User: My starting design is a 120-residue nanobody: EVQLVESGGGLVQPGGSLRLSCTTSTSISSFIAMGWYRQAPGKQRELVASIRSDGSTNYADSMKGRFTISRDNARNTVFLEMNNLTTEDTAVYYCNAQKLLSRAEQKDYWGQGTQVTVSS

Its target is a phage tail protein from Bacillaceae: MIEGRKYLHNTTSFLIYNAGDTQVDPRHMPLRITFTGASENLKIKNKTTKEEWIYTGTTTDTDIIVIDQVRSTKNSLSIVRDTNKELITLNSGFNDFEITGATGAFSISFDFRFYYL

The two are predicted to dock like this:
Amino acid sequence: MIEGRKYLHNTTSFLIYNAGDTQVDPRHMPLRITFTGASENLKIKNKTTKEEWIYTGTTTDTDIIVIDQVRSTKNSLSIVRDTNKELITLNSGFNDFEITGATGAFSISFDFRFYYL
Amino acid sequence: EVQLVESGGGLVQPGGSLRLSCTTSTSISSFIAMGWYRQAPGKQRELVASIRSDGSTNYADSMKGRFTISRDNARNTVFLEMNNLTTEDTAVYYCNAQKLLSRAEQKDYWGQGTQVTVSS
Repeated sequence: MIEGRKYLHNTTSFLIYNAGDTQVDPRHMPLRITFTGASENLKIKNKTTKEEWIYTGTTTDTDIIVIDQVRSTKNSLSIVRDTNKELITLNSGFNDFEITGATGAFSISFDFRFYYL
Repeated sequence: EVQLVESGGGLVQPGGSLRLSCTTSTSISSFIAMGWYRQAPGKQRELVASIRSDGSTNYADSMKGRFTISRDNARNTVFLEMNNLTTEDTAVYYCNAQKLLSRAEQKDYWGQGTQVTVSS
């Protein structure tokens, strides 16, 4: 991991902290998750909310998956039909994430905002 | 600049115990979380235990009841007590600290690692 990188992780378990007091809900709030790396049956799970996003296809080490609110793409092409279509939210506070299905080195990043009532 | 220094690694027999320490150059209260990860040769780096700014903890499922994370804020130190060690626990153990820098920005700091070897 490079010092100074934000929300960039390369471990199979990691923490995403939402310092706001409001859940981040991708149905109506910005939330973008970006994954790069080789995988098969990639699963991204928020263990705190028990929500999981699953992709039944494969990726190579140069493929880019983007989950942008309700849209899922691989190399800018929709893959929603090959997902379980579940959305990932971020609870206020600590969100413990788990990645399964990566078959080599990978990176994952999150882009969202803190919201306050 | 934040620096994390691990100590306490070494060689132990199966069933043995070790206590790892990680001392930080800044106040622990400046981090949203600190914890331990490990990496065995040819494996991905995996979470062992994390302790959060509110005192809550998170452990990997495979560490159930054998490992305990704790902290001493006055000494800027986080500990990992490891009990009932097996050869599968052999790895380099890394201290990690996570700091909230700005709006939805989180920075990770890593130590250099300490080797734990479980062998008869």

How does the nanobody sit on it?

Model: All structures and binding outcomes here are computed predictions, not measurements. Numbering runs sequentially along each chain, with no antibody scheme.

In CDR3, L100 and A104 rest against target F114, while Q106 lies on target Y7 and hydrogen-bonds to the backbone of target L15 and Y17. CDR1's I32 also meets target Y17. In CDR2, R52 lies against target F94 and forms a salt bridge with target D96. Framework residues Y37, Q44, R45, L47 and W110 cover target T11 to S13.

User: Is a design with D to Y at position 54 and S to T at position 102 an improvement?

Model: No, it is predicted to be a large step backward. Binder D54 grazes target F94, and binder S102 has no stable contact. The variant cannot be placed reliably, and neither substitution can be singled out.

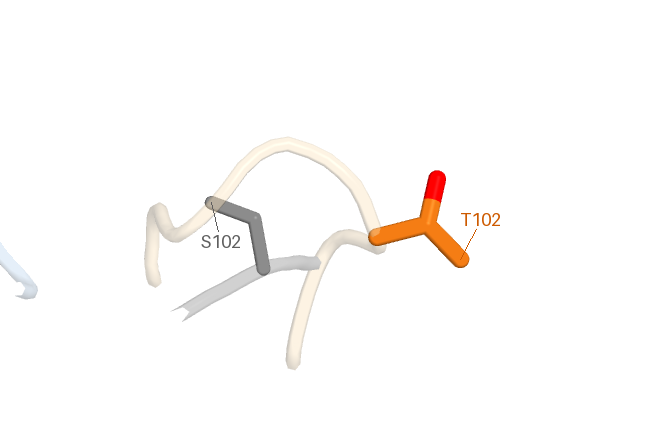
S to T at position 102, with the old side chain gray and the new orange; target residues, blue in close-ups, are too distant to appear. The close-ups each come from a single predicted structure, whose polar contacts are dashed; the discussion ignores those that don't recur across predictions.

User: Does R to F at position 52 leave binding unaffected?

Model: No, predicted binding drops sharply, and no dependable binding arrangement emerges. Phenylalanine could in principle lie against target F94, but it cannot pair with target D96, so the lost salt bridge is a likely cause.

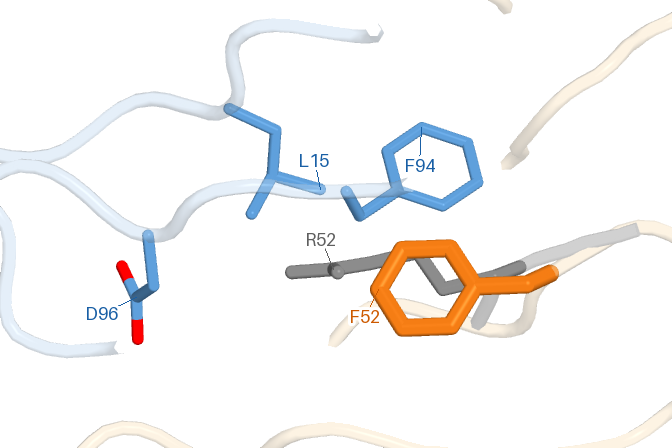
R to F at position 52, with target L15, F94 and D96.

User: Does I to V at position 32 make a weaker binder?

Model: Not weaker, just equivalent in the prediction. Valine, a carbon smaller, still reaches target Y17, and binder Q98 gains a hydrogen bond to the backbone of target L15. The starting sequence remains the working design.

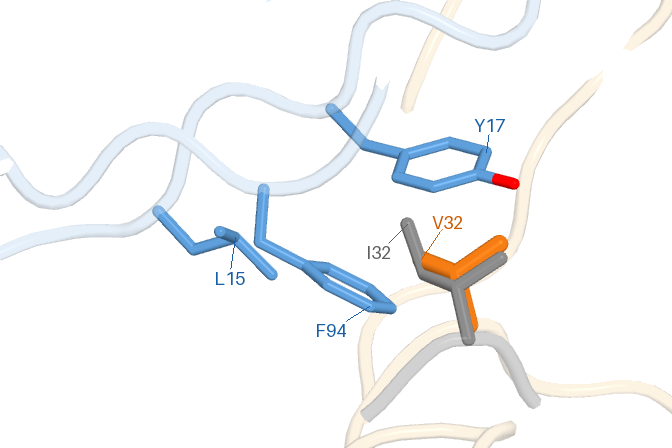
I to V at position 32, with target L15, Y17 and F94.

User: Does Q to I at position 106 improve on the working design?

Model: No, it is a predicted step backward. Isoleucine touches target Y7 and Y17 but lacks the amide to hydrogen-bond with the target backbone, which probably matters. Other contacts shift too: binder L100 leaves target F114, and binder D61 approaches the like-charged target E98.

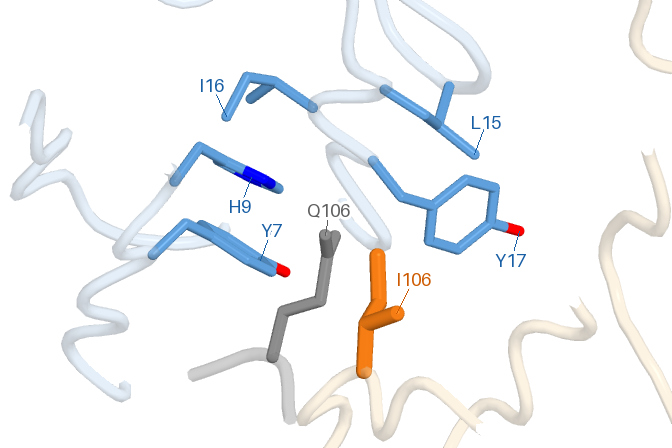
Q to I at position 106, with target Y7, H9, L15, I16 and Y17.

User: Is binding unchanged by S to P at position 53?

Model: No, it is expected to fall steeply, with no trustworthy placement. This CDR2 serine only brushes target F94. Proline restricts the backbone, so it may distort the loop carrying binder R52.

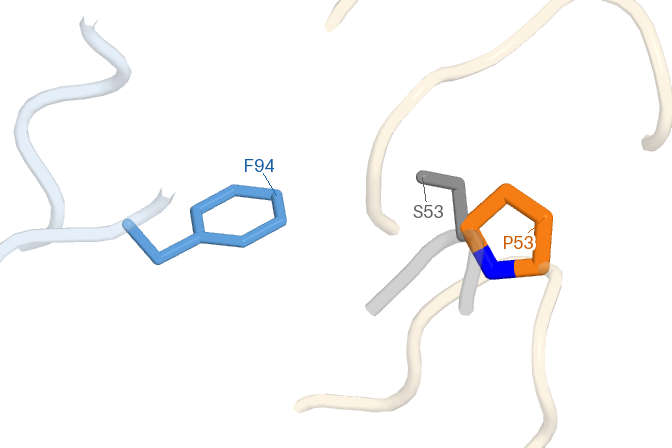
S to P at position 53, with target F94.

User: Is the binder weaker with R to P at position 52?

Model: Yes, it is predicted to be far weaker, and its position on the target becomes uncertain. Like phenylalanine, proline has no charge to offer target D96, and it may also bend CDR2.

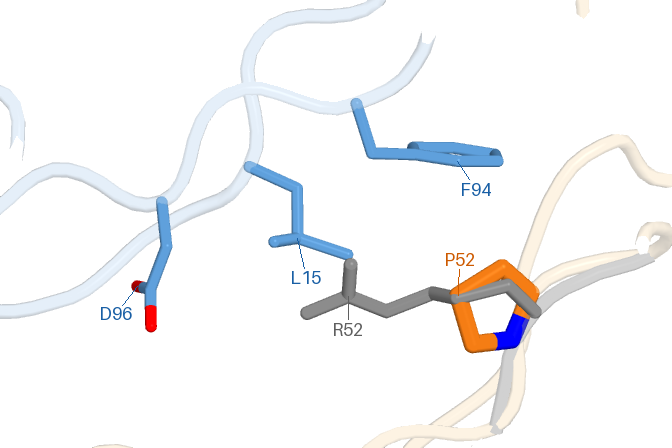
R to P at position 52, with target L15, F94 and D96.

User: Do D to N at position 54 and N to L at position 58 make a better design?

Model: No, the predictions are roughly equal, so neither is kept. Binder N54 skims target F94 as aspartate does. Binder L58 stays against target D96 but gives up asparagine's hydrogen bond to it, suggesting that bond is dispensable.

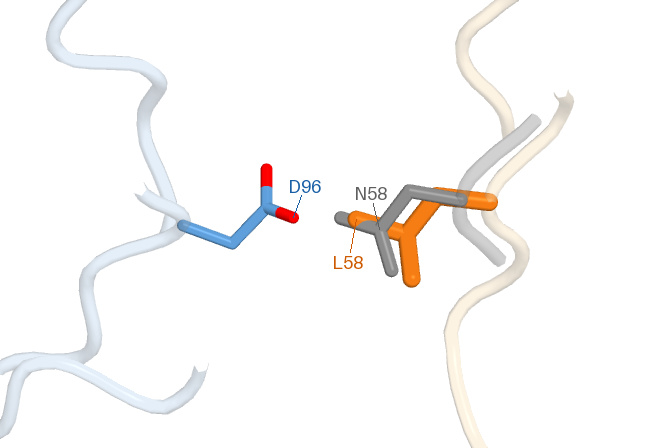
N to L at position 58, with target D96.

User: Does A to D at position 33 leave binding as it is?

Model: No, modelled binding drops. This CDR1 alanine scarcely reaches target L15, whereas aspartate presses against it. Shielding a charge from water beside a hydrophobic side chain probably costs more than the added contact returns.

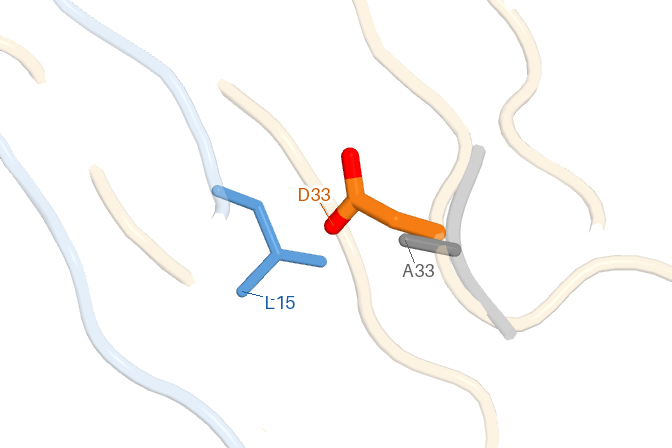
A to D at position 33, with target L15.

User: Does E to Q at position 105 weaken binding?

Model: No, the computed binding is equivalent. The CDR3 glutamate rests on target K6, while neutral glutamine only brushes target K6 and Y7, so the original contact seems to contribute little. The working design stands.

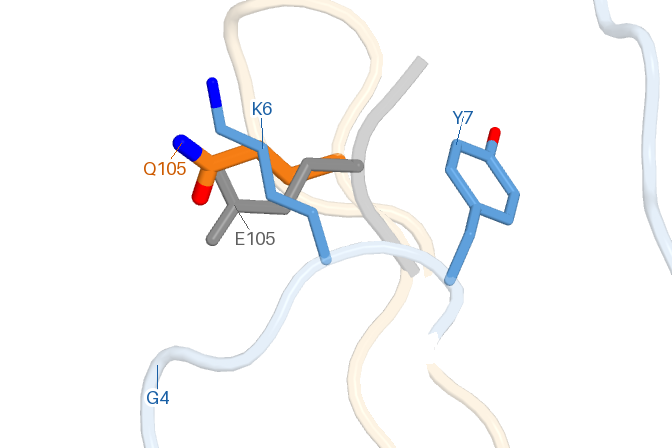
E to Q at position 105, with target G4, K6 and Y7.

User: Is I to L at position 32, with K to Y at position 107, an improvement?

Model: No, it is a large predicted setback. Binder L32 retains target Y17 and adds target F94. Binder K107 grazes target R5, while the tyrosine finds no lasting partner. These small contact changes do not explain the loss.

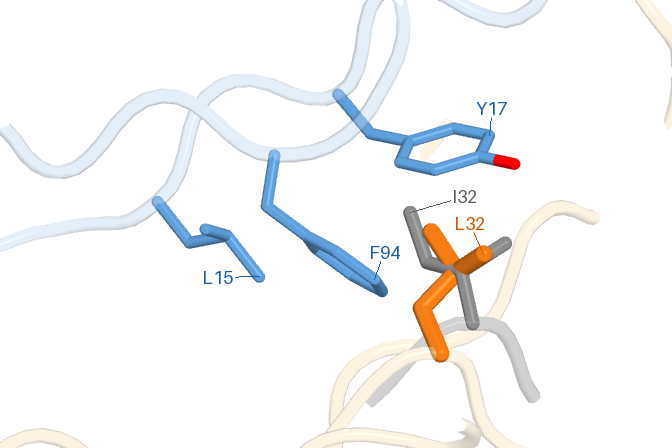
I to L at position 32, with target L15, Y17 and F94.

User: Is binding unaffected by R to S at position 103 and E to D at position 105?

Model: No, predicted binding rises, and both substitutions enter the working design. Binder R103 hardly meets target F114, whereas the serine's backbone hydrogen-bonds to target K6. The shorter binder D105 stays against target K6 and adds a hydrogen bond to the backbone of target Y7, although binder N58 loses its bond to target D96. Removing a positive charge near a lysine may help, but the substitutions' separate effects are unknown.

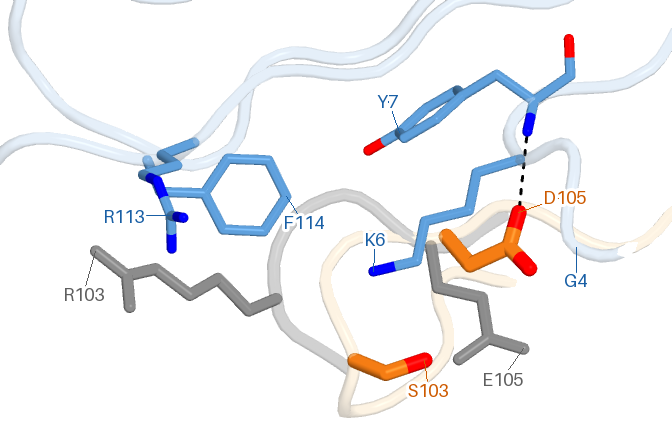
E to D at position 105 and R to S at position 103, with target G4, K6, Y7, R113 and F114.

User: Does D to K at position 54 give a weaker binder?

Model: Yes, a far weaker one in the prediction, with no reliable fit. Aspartate's light touch on target F94 does not explain this. A positive charge close to binder R52 may unsettle CDR2.

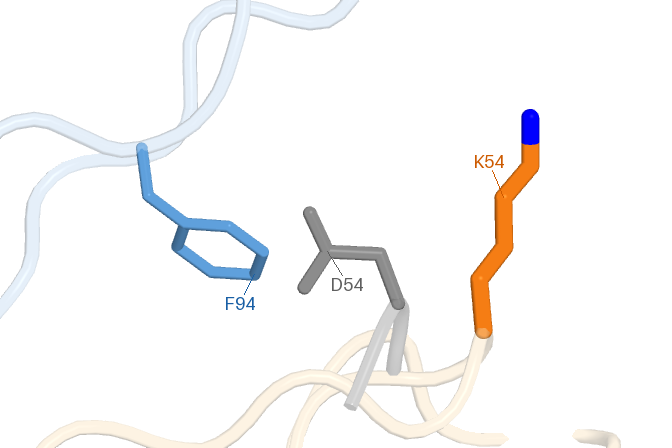
D to K at position 54, with target F94.

User: Does N to Y at position 58 improve the design?

Model: Yes, it is a predicted improvement and joins the working design. Asparagine now only grazes target D96, while tyrosine lies against it and reaches far enough to hydrogen-bond with target K47. The framework also engages further: binder D61 forms a salt bridge with target K47, and the backbones of binder R45 and L47 hydrogen-bond to target T12 and S13, respectively. The larger side chain may help seat that whole face.

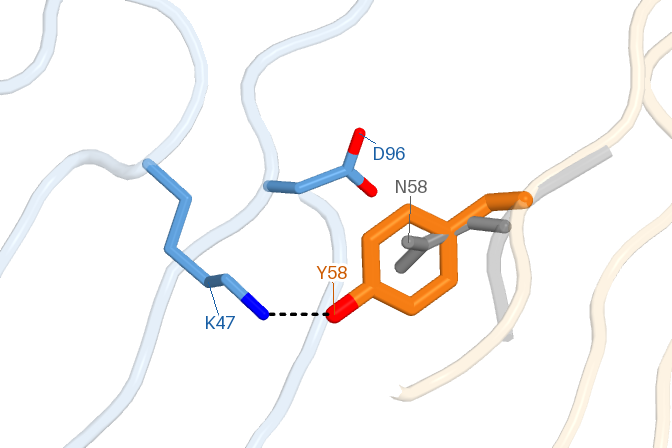
N to Y at position 58, with target K47 and D96.

User: Does binding stay the same with Q to V at position 106?

Model: No, computed binding falls sharply. Glutamine hydrogen-bonds to target H9 and the backbone of target L15 and Y17, whereas short, nonpolar valine merely skims target K6. Binder L100, S103 and D105 lose contacts too, suggesting that glutamine anchors CDR3.

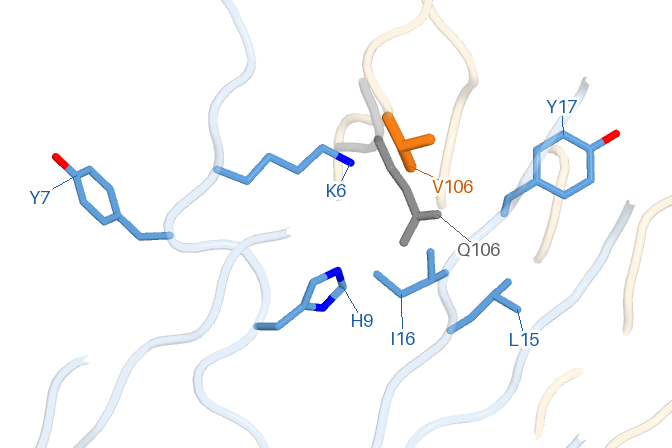
Q to V at position 106, with target K6, Y7, H9, L15, I16 and Y17.

User: Do R to W at position 52 and Y to H at position 58 weaken the binder?

Model: Yes, it is expected to be much weaker, and no convincing complex emerges. Tryptophan cannot form arginine's salt bridge with target D96, and histidine may fall short of target K47. Either or both could be responsible.

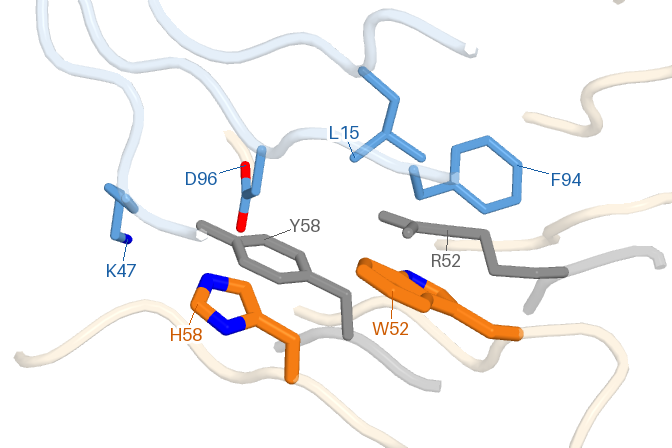
R to W at position 52 and Y to H at position 58, with target L15, K47, F94 and D96.

User: Is D to T at position 54 an improvement?

Model: No, it is modelled as a large step backward. Both residues just brush target F94, but hydrogen bonds disappear elsewhere, from binder R45, L47 and Q106 to target T12, S13 and Y17, respectively. Since the similarly shaped asparagine is the only tolerated replacement tried, this position may support CDR2's conformation.

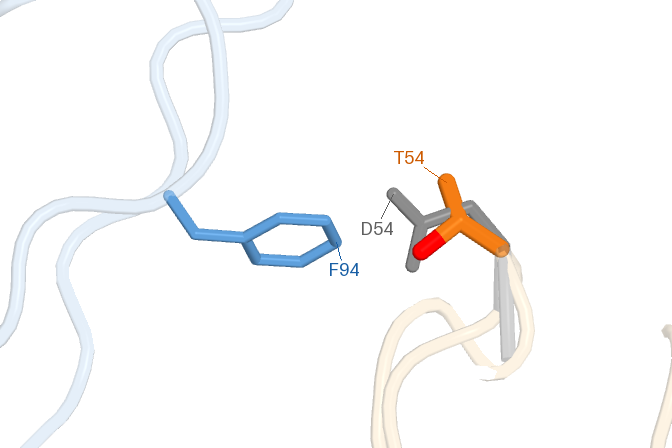
D to T at position 54, with target F94.

User: Do S to G at position 103 and A to P at position 104 leave binding unaffected?

Model: No, predicted binding drops. Proline extends alanine's contact with target F114 to target F112 and R113. However, position 103 loses its hydrogen bond to target K6, as do binder D105 to target Y7 and binder R45 to target T12. Both substitutions alter backbone flexibility and may reshape CDR3.

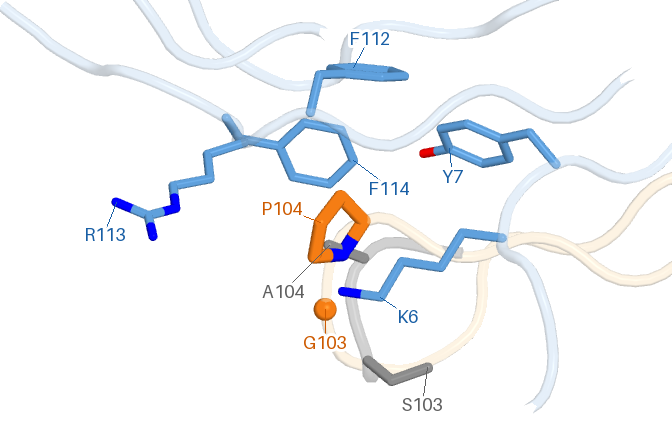
A to P at position 104 and S to G at position 103, with target K6, Y7, F112, R113 and F114.

User: Is the binder weaker with Y to S at position 58 and D to I at position 105?

Model: Yes, it is predicted to be far weaker. Serine loses the bond to target K47 and scarcely reaches target D96. Isoleucine trades target K6 and Y7 for target G4. Framework hydrogen bonds to target T12 and S13 also vanish, and both substitutions may contribute.

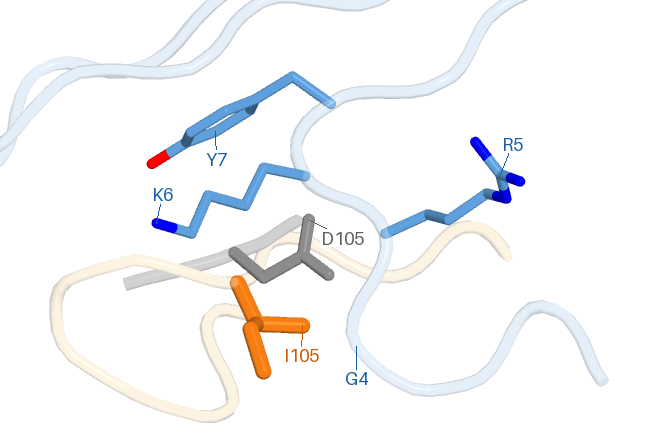
D to I at position 105, with target G4, R5, K6 and Y7.

User: Does A to Y at position 104 improve on the working design?

Model: No, it is a predicted step backward. Where alanine rests on target F114, tyrosine lies against target R113 and hydrogen-bonds to it. Backbone hydrogen bonds from binder R45, L47 and S103 are lost, so the added bulk may displace the binder.

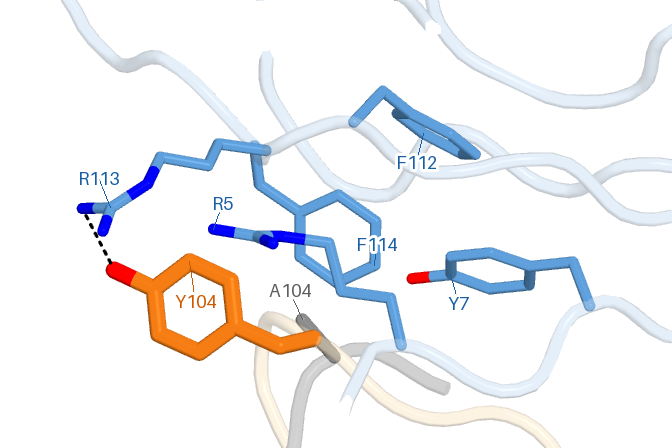
A to Y at position 104, with target R5, Y7, F112, R113 and F114.

User: Which design is best overall?

Model: It combines N to Y at position 58, R to S at position 103 and E to D at position 105. It is predicted to bind far better than the start, with moderate confidence in the modelled interface.

Its sequence is: EVQLVESGGGLVQPGGSLRLSCTTSTSISSFIAMGWYRQAPGKQRELVASIRSDGSTYYADSMKGRFTISRDNARNTVFLEMNNLTTEDTAVYYCNAQKLLSSADQKDYWGQGTQVTVSS

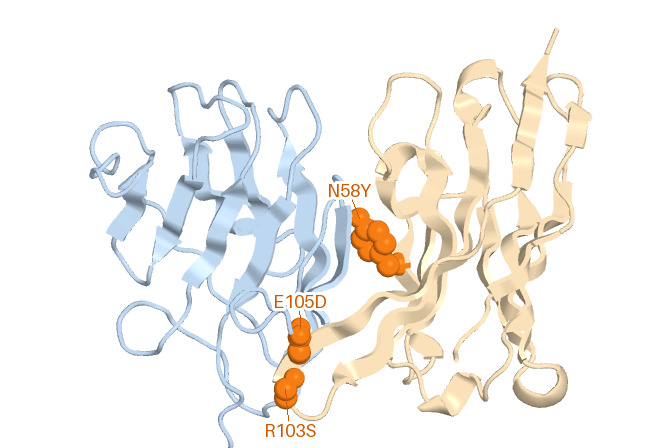
The whole final complex, with the target pale blue, the binder pale orange and side chains that differ from the start as orange spheres.

User: What does this target want from a binder?

Model: The predictions favor well-placed polar groups around a hydrophobic patch. In CDR2, that means positively charged R52 for target D96, and long, aromatic Y58 reaching target K47. In CDR3, it means the amide of Q106 against the target backbone, a small A104, and S103 with D105 beside target K6 and Y7. Hydrophobic binder L100 and isoleucine or valine at position 32 cover target Y17, while the framework holds target T11 to S13.

They disfavor replacing binder R52, nonpolar residues at 106, proline at 53, aspartate at 33, bulk at 104, and departures from an aspartate-like shape at 54. Extra local contact tends not to help predicted binding when hydrogen bonds along CDR3 and the framework are lost in exchange.